Mutations in a minibinder against a Methanomicrobia DNA repair methyltransferase

The surface that the binder covered on the methylated-DNA--[protein]-cysteine S-methyltransferase from Methanomicrobia was mostly helical. A phenylalanine near the N-terminus and several alanines formed a nonpolar patch, bordered by serine, histidine, glutamine, lysine and arginine side chains. All structures and binding effects described here were predicted by a model, and none was measured in an experiment.

Target sequence: MDESETFQEAVLKLVMRIPKGRVTTYGSIATEIKGSVHAARAVGQALARNPRPGVIPCHRVVRSDGDVGGYSRGIAKKIELLRAEGIEIEGRRVKNINEVLFQFSSFSSVETG

Starting binder sequence: SERERRERIRDRIEEIEEEVLEELGLSDIADEIRELFGPYVEDAYIDLVMLGILDPLSEEFREDIREDLEDIIRDR

Here is the predicted structure of the unmutated complex.
Amino acid sequence: MDESETFQEAVLKLVMRIPKGRVTTYGSIATEIKGSVHAARAVGQALARNPRPGVIPCHRVVRSDGDVGGYSRGIAKKIELLRAEGIEIEGRRVKNINEVLFQFSSFSSVETG
Amino acid sequence: SERERRERIRDRIEEIEEEVLEELGLSDIADEIRELFGPYVEDAYIDLVMLGILDPLSEEFREDIREDLEDIIRDR
């Protein structure tokens, strides 16, 4: 029981799997961990307290409507990081989000070497 | 104890649920709404409170739960 993975640990573990140049959504993470998109706000709170923002790529988590959402280092920095990874952003929205959406049911992004 | 603290946090979350559903005038479907919230979302909030990430007495915590419940109501 005390050795079980915390919700935050589960969130951060999934975020580590998002490859450069792709994004996922708070709702997708919530569904993967809890089976319901309604845990998406809890996912956002877990990500706000990311202990290693330079290592764990929480900037790759956005809203399902494409809005980039918040970031512990500020929204401007989040947009900068996403653009550096080749993601097109207009205003504060990911352009054509469905083209860069990462699906957790696939392991190919980890093993594509 | 950790178990007692988790129980108090759960009681606080359920208190917020009850208050919010009453404020929205939805006491007649409260059991249905709680079944869509409780099994999926409560433990996530409990973990975040135990980690010190969320304050269960804060307005932010209450507002997060309210918005979750409103989303559930909208999606049902």

The 76-residue minibinder met the nonpolar patch with its second helix. Binder Leu48 lay against target Phe7, Ala42 and Ala46, while binder Tyr40, Val41, Ala44, Tyr45 and Asp47 covered the surface nearby. From the third helix, binder Glu67, Asp68 and Asp71 formed salt bridges with target Arg41, and binder Ile72 and Asp75 rested on target His38. Each variant was made from the best design up to that point, called the parent, and was compared with it.

The first variant combined E2R and D64F. Binder Glu2, in the first helix, had no lasting contact with the target, and Asp64, in the third, formed a hydrogen bond with target Gln45. Introducing the pair increased the binder's predicted affinity, and both mutations were carried forward. Arg2 stayed out of the interface, whereas Phe64 lay against target Arg41 and Gln45. The hydrogen bonds to Gln45 from binder positions 60 and 64 were lost. A ring covering these long side chains may have been worth more than exposed hydrogen bonds, although this variant alone could not separate the two mutations.

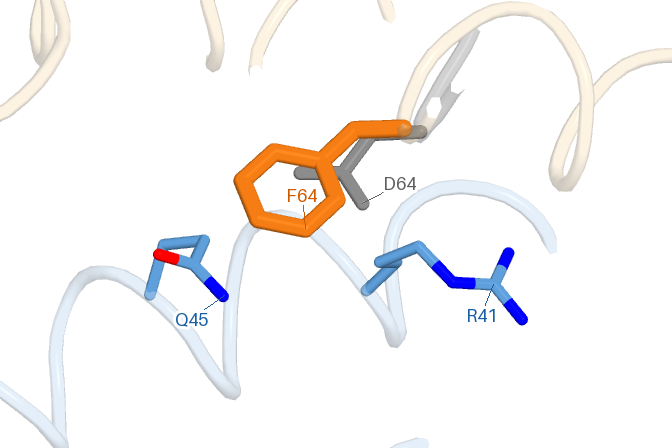
D64F beside target Arg41 and Gln45, with the old side chain in gray, the new one in orange and the target's residues in blue. The close-ups each come from a single predicted structure, whose polar contacts are dashed; the discussion ignores those that don't recur across predictions.

G38L replaced a glycine in the binder's second helix that made no steady contact with the target. By the model's reckoning, this variant was a weaker binder than the parent, and it was set aside. Leu38 did not engage the target either, so the contacts offered no explanation.

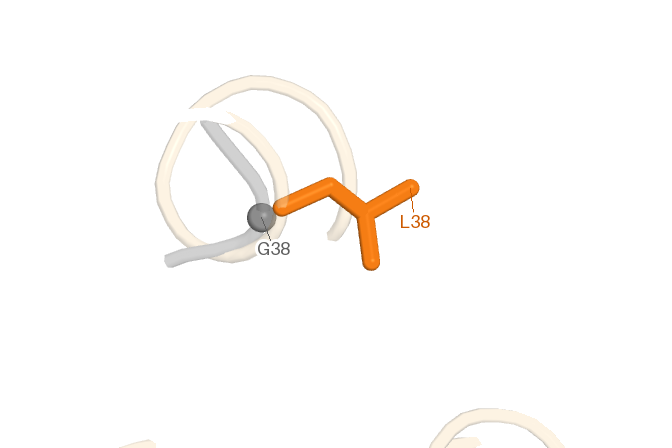
G38L in the binder, with no target residue near enough to be drawn.

E67K reversed the charge of a third-helix residue that lay against target Arg41 and formed a salt bridge with it. Bearing this mutation, the binder was predicted to bind more strongly, and the design with E2R, D64F and E67K became the parent. Lys67 still touched Arg41, without the salt bridge. The contacts did not account for the gain, though with binder Asp68 and Asp71 available to pair with the arginine, a third acid may have mainly added repulsion within the helix.

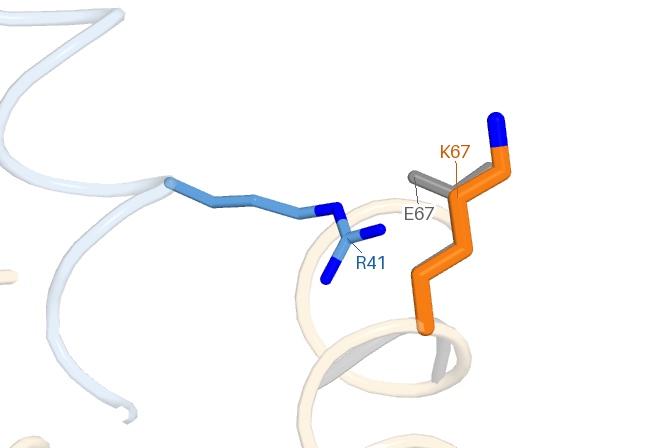
E67K beside target Arg41.

Y45D and I53Q were made together. Binder Tyr45, in the second helix, rested on target Ala42, and Ile53, in the following loop, on target Arg49. When both were introduced, the modelled complex was far weaker, and the binder could not be placed with confidence. Each mutation exchanged a largely nonpolar contact for a polar side chain, so either could have been responsible. Neither was kept.

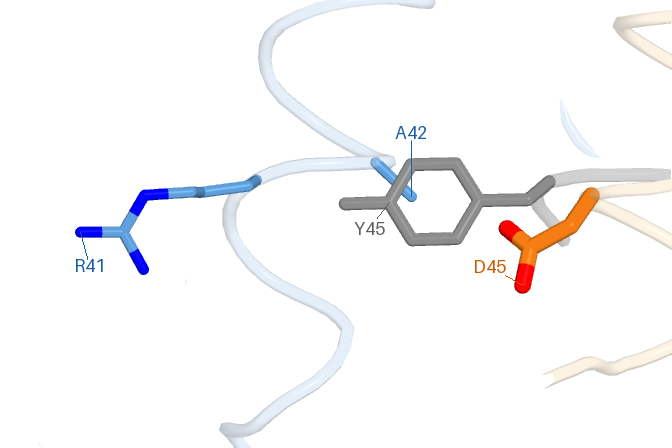
Y45D near target Arg41 and Ala42, with the variant laid onto the parent's pose.

L48Y was paired with K67H. Binder Leu48 touched target Phe7, Ala42 and Ala46, and binder Lys67 touched target Arg41. Introducing these mutations greatly decreased the predicted affinity, leaving the parent in place. No reliable binding arrangement emerged. Tyrosine may have been too bulky or polar for the space that leucine filled, but an effect of the histidine could not be excluded.

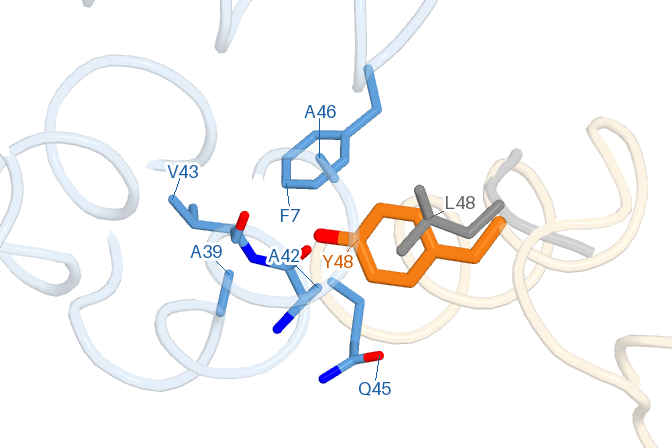
L48Y on the parent's pose, among target Phe7, Ala39, Ala42, Val43, Gln45 and Ala46.

D43E lengthened a second-helix acid that only grazed target Lys34. The model rated this variant a far weaker binder than the parent, and it was dropped. Glu43 had the same marginal contact with Lys34, while binder Val41 lost its contact with target Ala39. The helix may have shifted, but such modest changes did not explain the size of the loss.

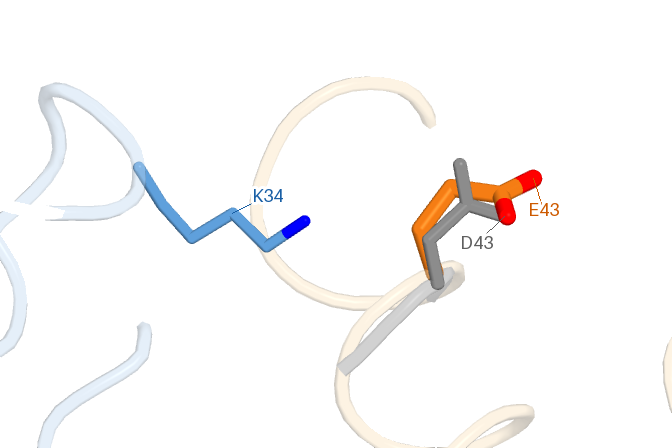
D43E beside target Lys34.

Y40D, D43N, A44M and Y45V all fell in the second helix. In the parent, binder Tyr40 lay on target Ser36, Asp43 brushed target Lys34, Ala44 met target Phe7, and Tyr45 met target Ala42. Bearing all four, the binder was expected to bind far less strongly, and none was retained. Its position on the target was uncertain. Removing two aromatic rings and crowding a methionine into an alanine's space were both plausible causes.

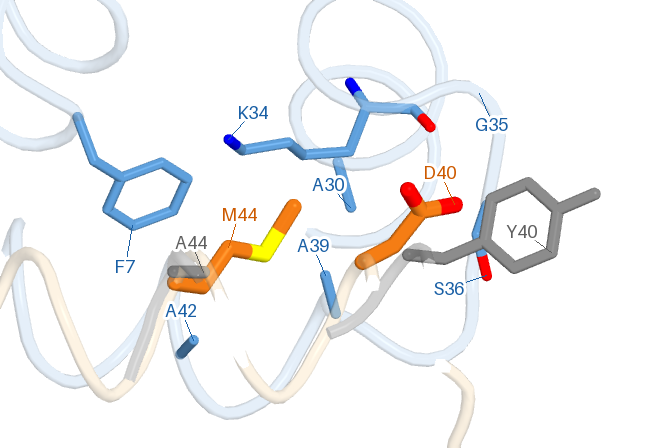
A44M and Y40D with nearby target residues, including Phe7, Lys34, Ser36, Ala39 and Ala42.

Another variant combined Y40K, A44I, Y45Q and D68F. The first three positions touched target Ser36, Phe7 and Ala42, respectively, and binder Asp68 formed a salt bridge with target Arg41. With these mutations introduced, the predicted complex was much weaker, so the parent stood. The model found no dependable pose. The variant disturbed second-helix packing and removed a third-helix charge pair at once, and the loss could not be assigned to one change.

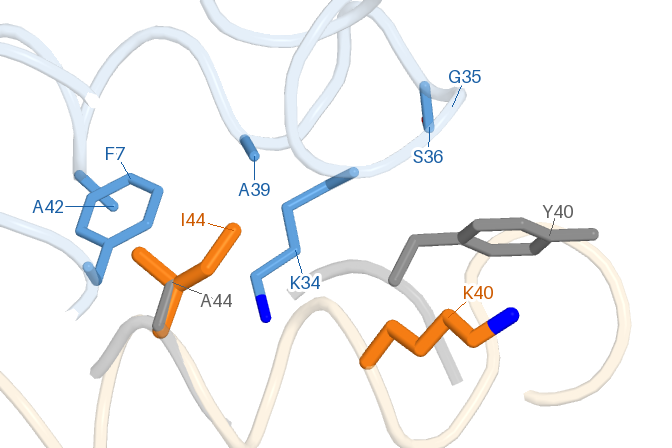
A44I and Y40K on the parent's pose, near target Phe7, Lys34, Ser36, Ala39 and Ala42.

Y45N changed only the binder tyrosine that rested on target Ala42. Introducing it sharply decreased the computed affinity, and it was not kept. The binder again lacked a well-defined placement. Here the loss belonged to a single position, suggesting that a small polar side chain could not replace the broad surface of the ring. Losing Tyr45 may therefore have contributed in the earlier variants that put aspartate, valine or glutamine there.

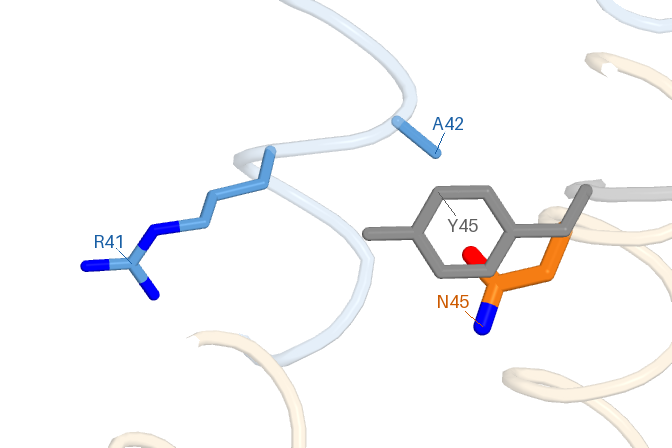
Y45N on the parent's pose, beside target Arg41 and Ala42.

V41E and L48F altered two nonpolar residues of the second helix. Binder Val41 touched target His38 and Ala39, and Leu48 sat against target Phe7, Ala42 and Ala46. By the model's estimate, the variant was a much weaker binder than the parent, and it was discarded. Its contacts could not be read with confidence. Burying a charge at position 41 or fitting a rigid ring at position 48 could each have been costly.

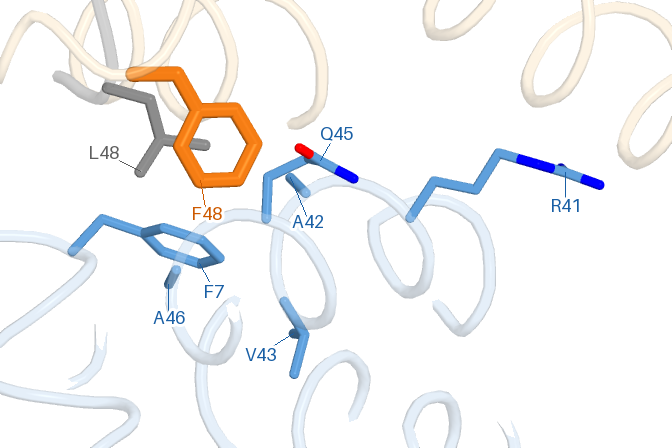
L48F on the parent's pose, surrounded by target Phe7, Arg41, Ala42, Val43, Gln45 and Ala46.

E17L came with Y40E. Binder Glu17, in the first helix, had no regular partner on the target, while Tyr40 lay against target Ser36. Carrying both mutations, the binder was predicted to bind far less strongly, and the parent was retained. Leu17 remained outside the interface. Glu40 touched target Lys34 instead of Ser36 and formed a salt bridge with it, and binder Asp75 lost contact with target His38. An exposed charge pair may have been a poor exchange for the ring, although E17L could also have affected the binder's fold.

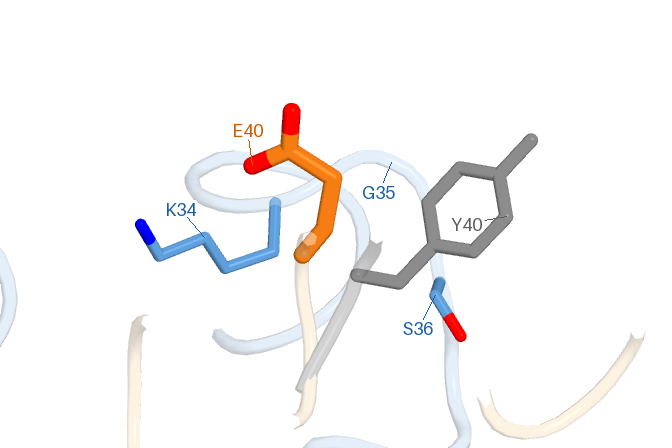
Y40E beside target Lys34, Gly35 and Ser36.

D43E, D47N, F64H and I72L spanned both contacting helices. Binder Asp43 grazed target Lys34, and Asp47 lay on target Phe7 and hydrogen-bonded to its backbone. In this parent, Phe64 rested on target Gln45 and Ile72 on target His38. When the four were introduced, the computed complex was far weaker, and they were rejected. No trustworthy pose was obtained. D43E had caused a large loss alone, so the result said little about the other three.

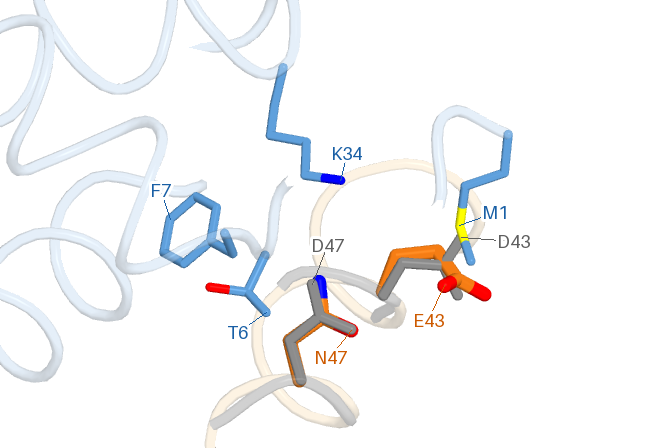
D47N and D43E on the parent's pose, with target Met1, Thr6, Phe7 and Lys34.

L48F was next combined with F64I, changing the binder leucine on target Phe7, Ala42 and Ala46 and the binder ring on target Gln45. Introducing the pair greatly lowered the predicted affinity, and neither was carried forward. The model could not settle on a binding mode. Crowding at position 48 was again a possible cause, as was the loss of the flat ring at position 64.

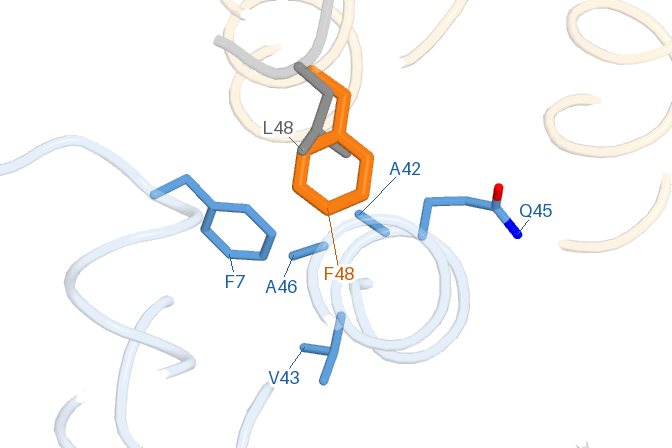
L48F on the parent's pose, facing target Phe7, Ala42, Val43, Gln45 and Ala46.

D47S and L48F changed adjacent binder residues that both touched target Phe7, with Asp47 also bonding to its backbone. In the model's assessment, this variant bound far more weakly than the parent, which was kept. Its placement was unreliable. Phe48 had now accompanied a large loss alongside three different mutations, which pointed to a poor fit for the ring without isolating it.

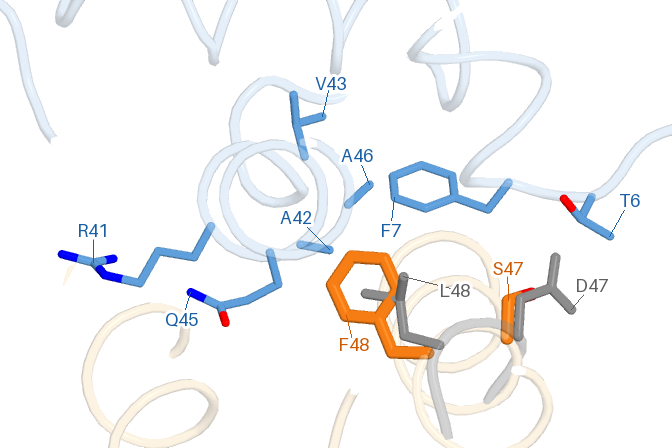
L48F and D47S on the parent's pose, near target residues including Thr6, Phe7, Ala42 and Ala46.

V41R, D47E, L51M and F64L were introduced as a set. Binder Val41 touched target His38 and Ala39, Asp47 engaged target Phe7, Leu51 only skimmed target Thr6 and Gln8, and Phe64 lay on target Gln45. With this set, the binder was expected to bind much less strongly, and the variant was dropped. No clear interface was predicted. Arginine may have been too long and charged for the valine's site, but the individual effects remained unknown.

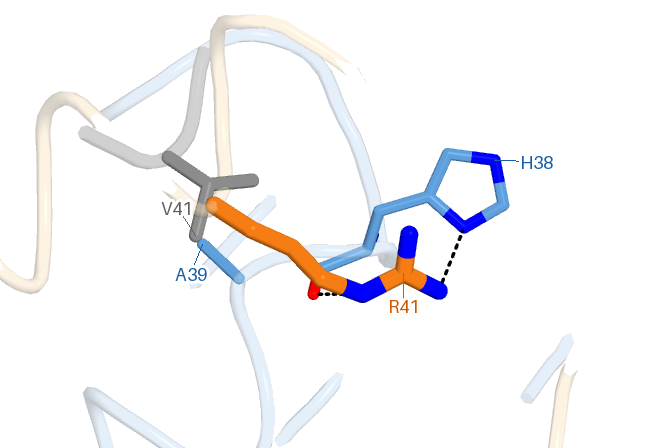
V41R beside target His38 and Ala39.

F64D restored the starting aspartate in place of the binder ring that lay on target Gln45. When it was introduced, the modelled complex was far weaker, so Phe64 stayed. Asp64 regained its hydrogen bond to Gln45, which evidently did not compensate. Because Arg2 and Lys67 were still present, this reversal isolated position 64 and supported the idea that covering the glutamine was more useful than hydrogen bonding to it.

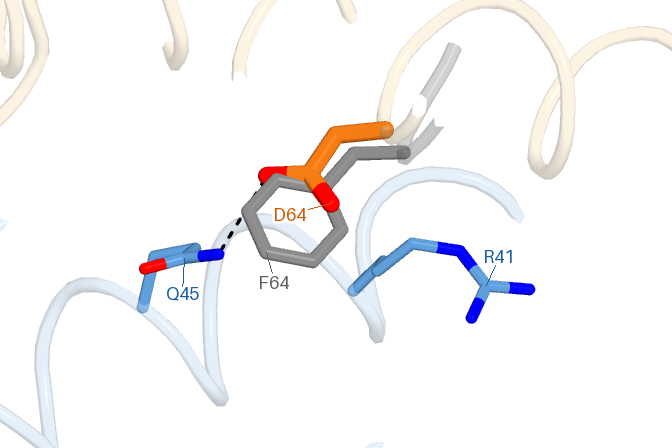
F64D beside target Arg41 and Gln45.

Y45W, L51E, L54I and I73R were made together. Binder Tyr45 rested on target Ala42, Leu51 in the second helix skimmed target Thr6 and Gln8, and Leu54 in the loop touched target Gln45. Binder Ile73, in the third helix, had no persistent target contact. Introducing these mutations increased the predicted affinity, and all four were kept.

The new Trp45 reached target Arg41 and Gln45 as well as Ala42. Binder Glu51 lay against target Thr6 and Phe7 and hydrogen-bonded to the backbone of Phe7 and Gln8. Binder Ile54 only brushed target Gln45, and Arg73 stayed clear of the interface. Elsewhere, binder Asp47 exchanged its bond to the target Phe7 backbone for a salt bridge with target Lys34, which binder Ala44 now touched too. Binder Ile53 gained a backbone hydrogen bond with target Arg49, while Asp68 stopped packing against target Arg41 but kept its salt bridge. The larger ring and the new backbone bonds were the likeliest sources of the gain, though no mutation was tested alone.

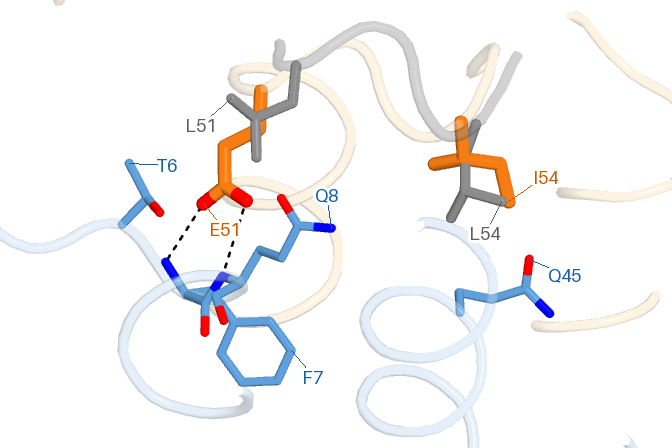
L51E and L54I with target Thr6, Phe7, Gln8 and Gln45.

That variant was the best design overall. It carried E2R, Y45W, L51E, L54I, D64F, E67K and I73R, had a confidently modelled interface, and was predicted to bind far better than the starting design.

Final binder sequence: SRRERRERIRDRIEEIEEEVLEELGLSDIADEIRELFGPYVEDAWIDLVMEGIIDPLSEEFREFIRKDLEDIRRDR

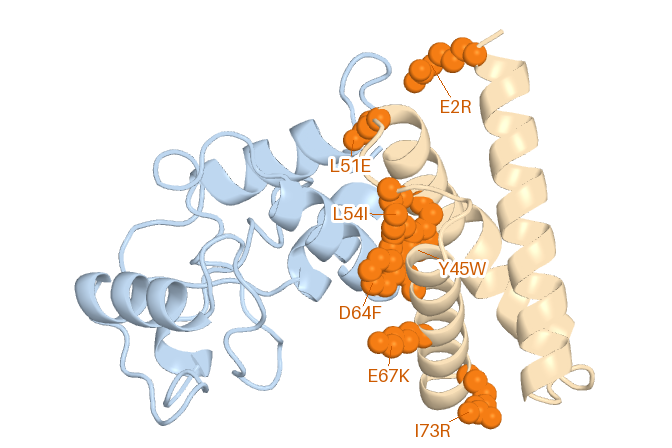
The whole final complex, with the target in pale blue, the binder in pale orange and the side chains that differ from the start as orange spheres.

The predictions favored a closely fitted nonpolar face over target Phe7, Ala39, Ala42 and Ala46, supplied by binder Val41, Ala44 and Leu48. They also favored large aromatic side chains at binder positions 45 and 64, covering target Arg41, Ala42 and Gln45, and single mutations supported the importance of both positions. Around this core, the best design placed Tyr40 on target Ser36, Ile53 on target Gln8 and Arg49, and Ile72 and Asp75 on target His38. Its main acidic contacts had specific partners: Glu51 with the target backbone at Phe7 and Gln8, Asp47 with target Lys34, and Asp68 and Asp71 with target Arg41. At binder position 67, lysine was preferred to another acid.

The clearest things to avoid in the binder were asparagine at 45, aspartate at 64, glutamate at 43 and, less severely, leucine at 38. Aromatic rings at 48, charges at 40 or 41, larger residues at 44 and replacements for Asp47 also fared badly, though only in combination with other mutations. On this surface, the predictions generally favored keeping well-fitted packing over trading it for a side-chain hydrogen bond or salt bridge.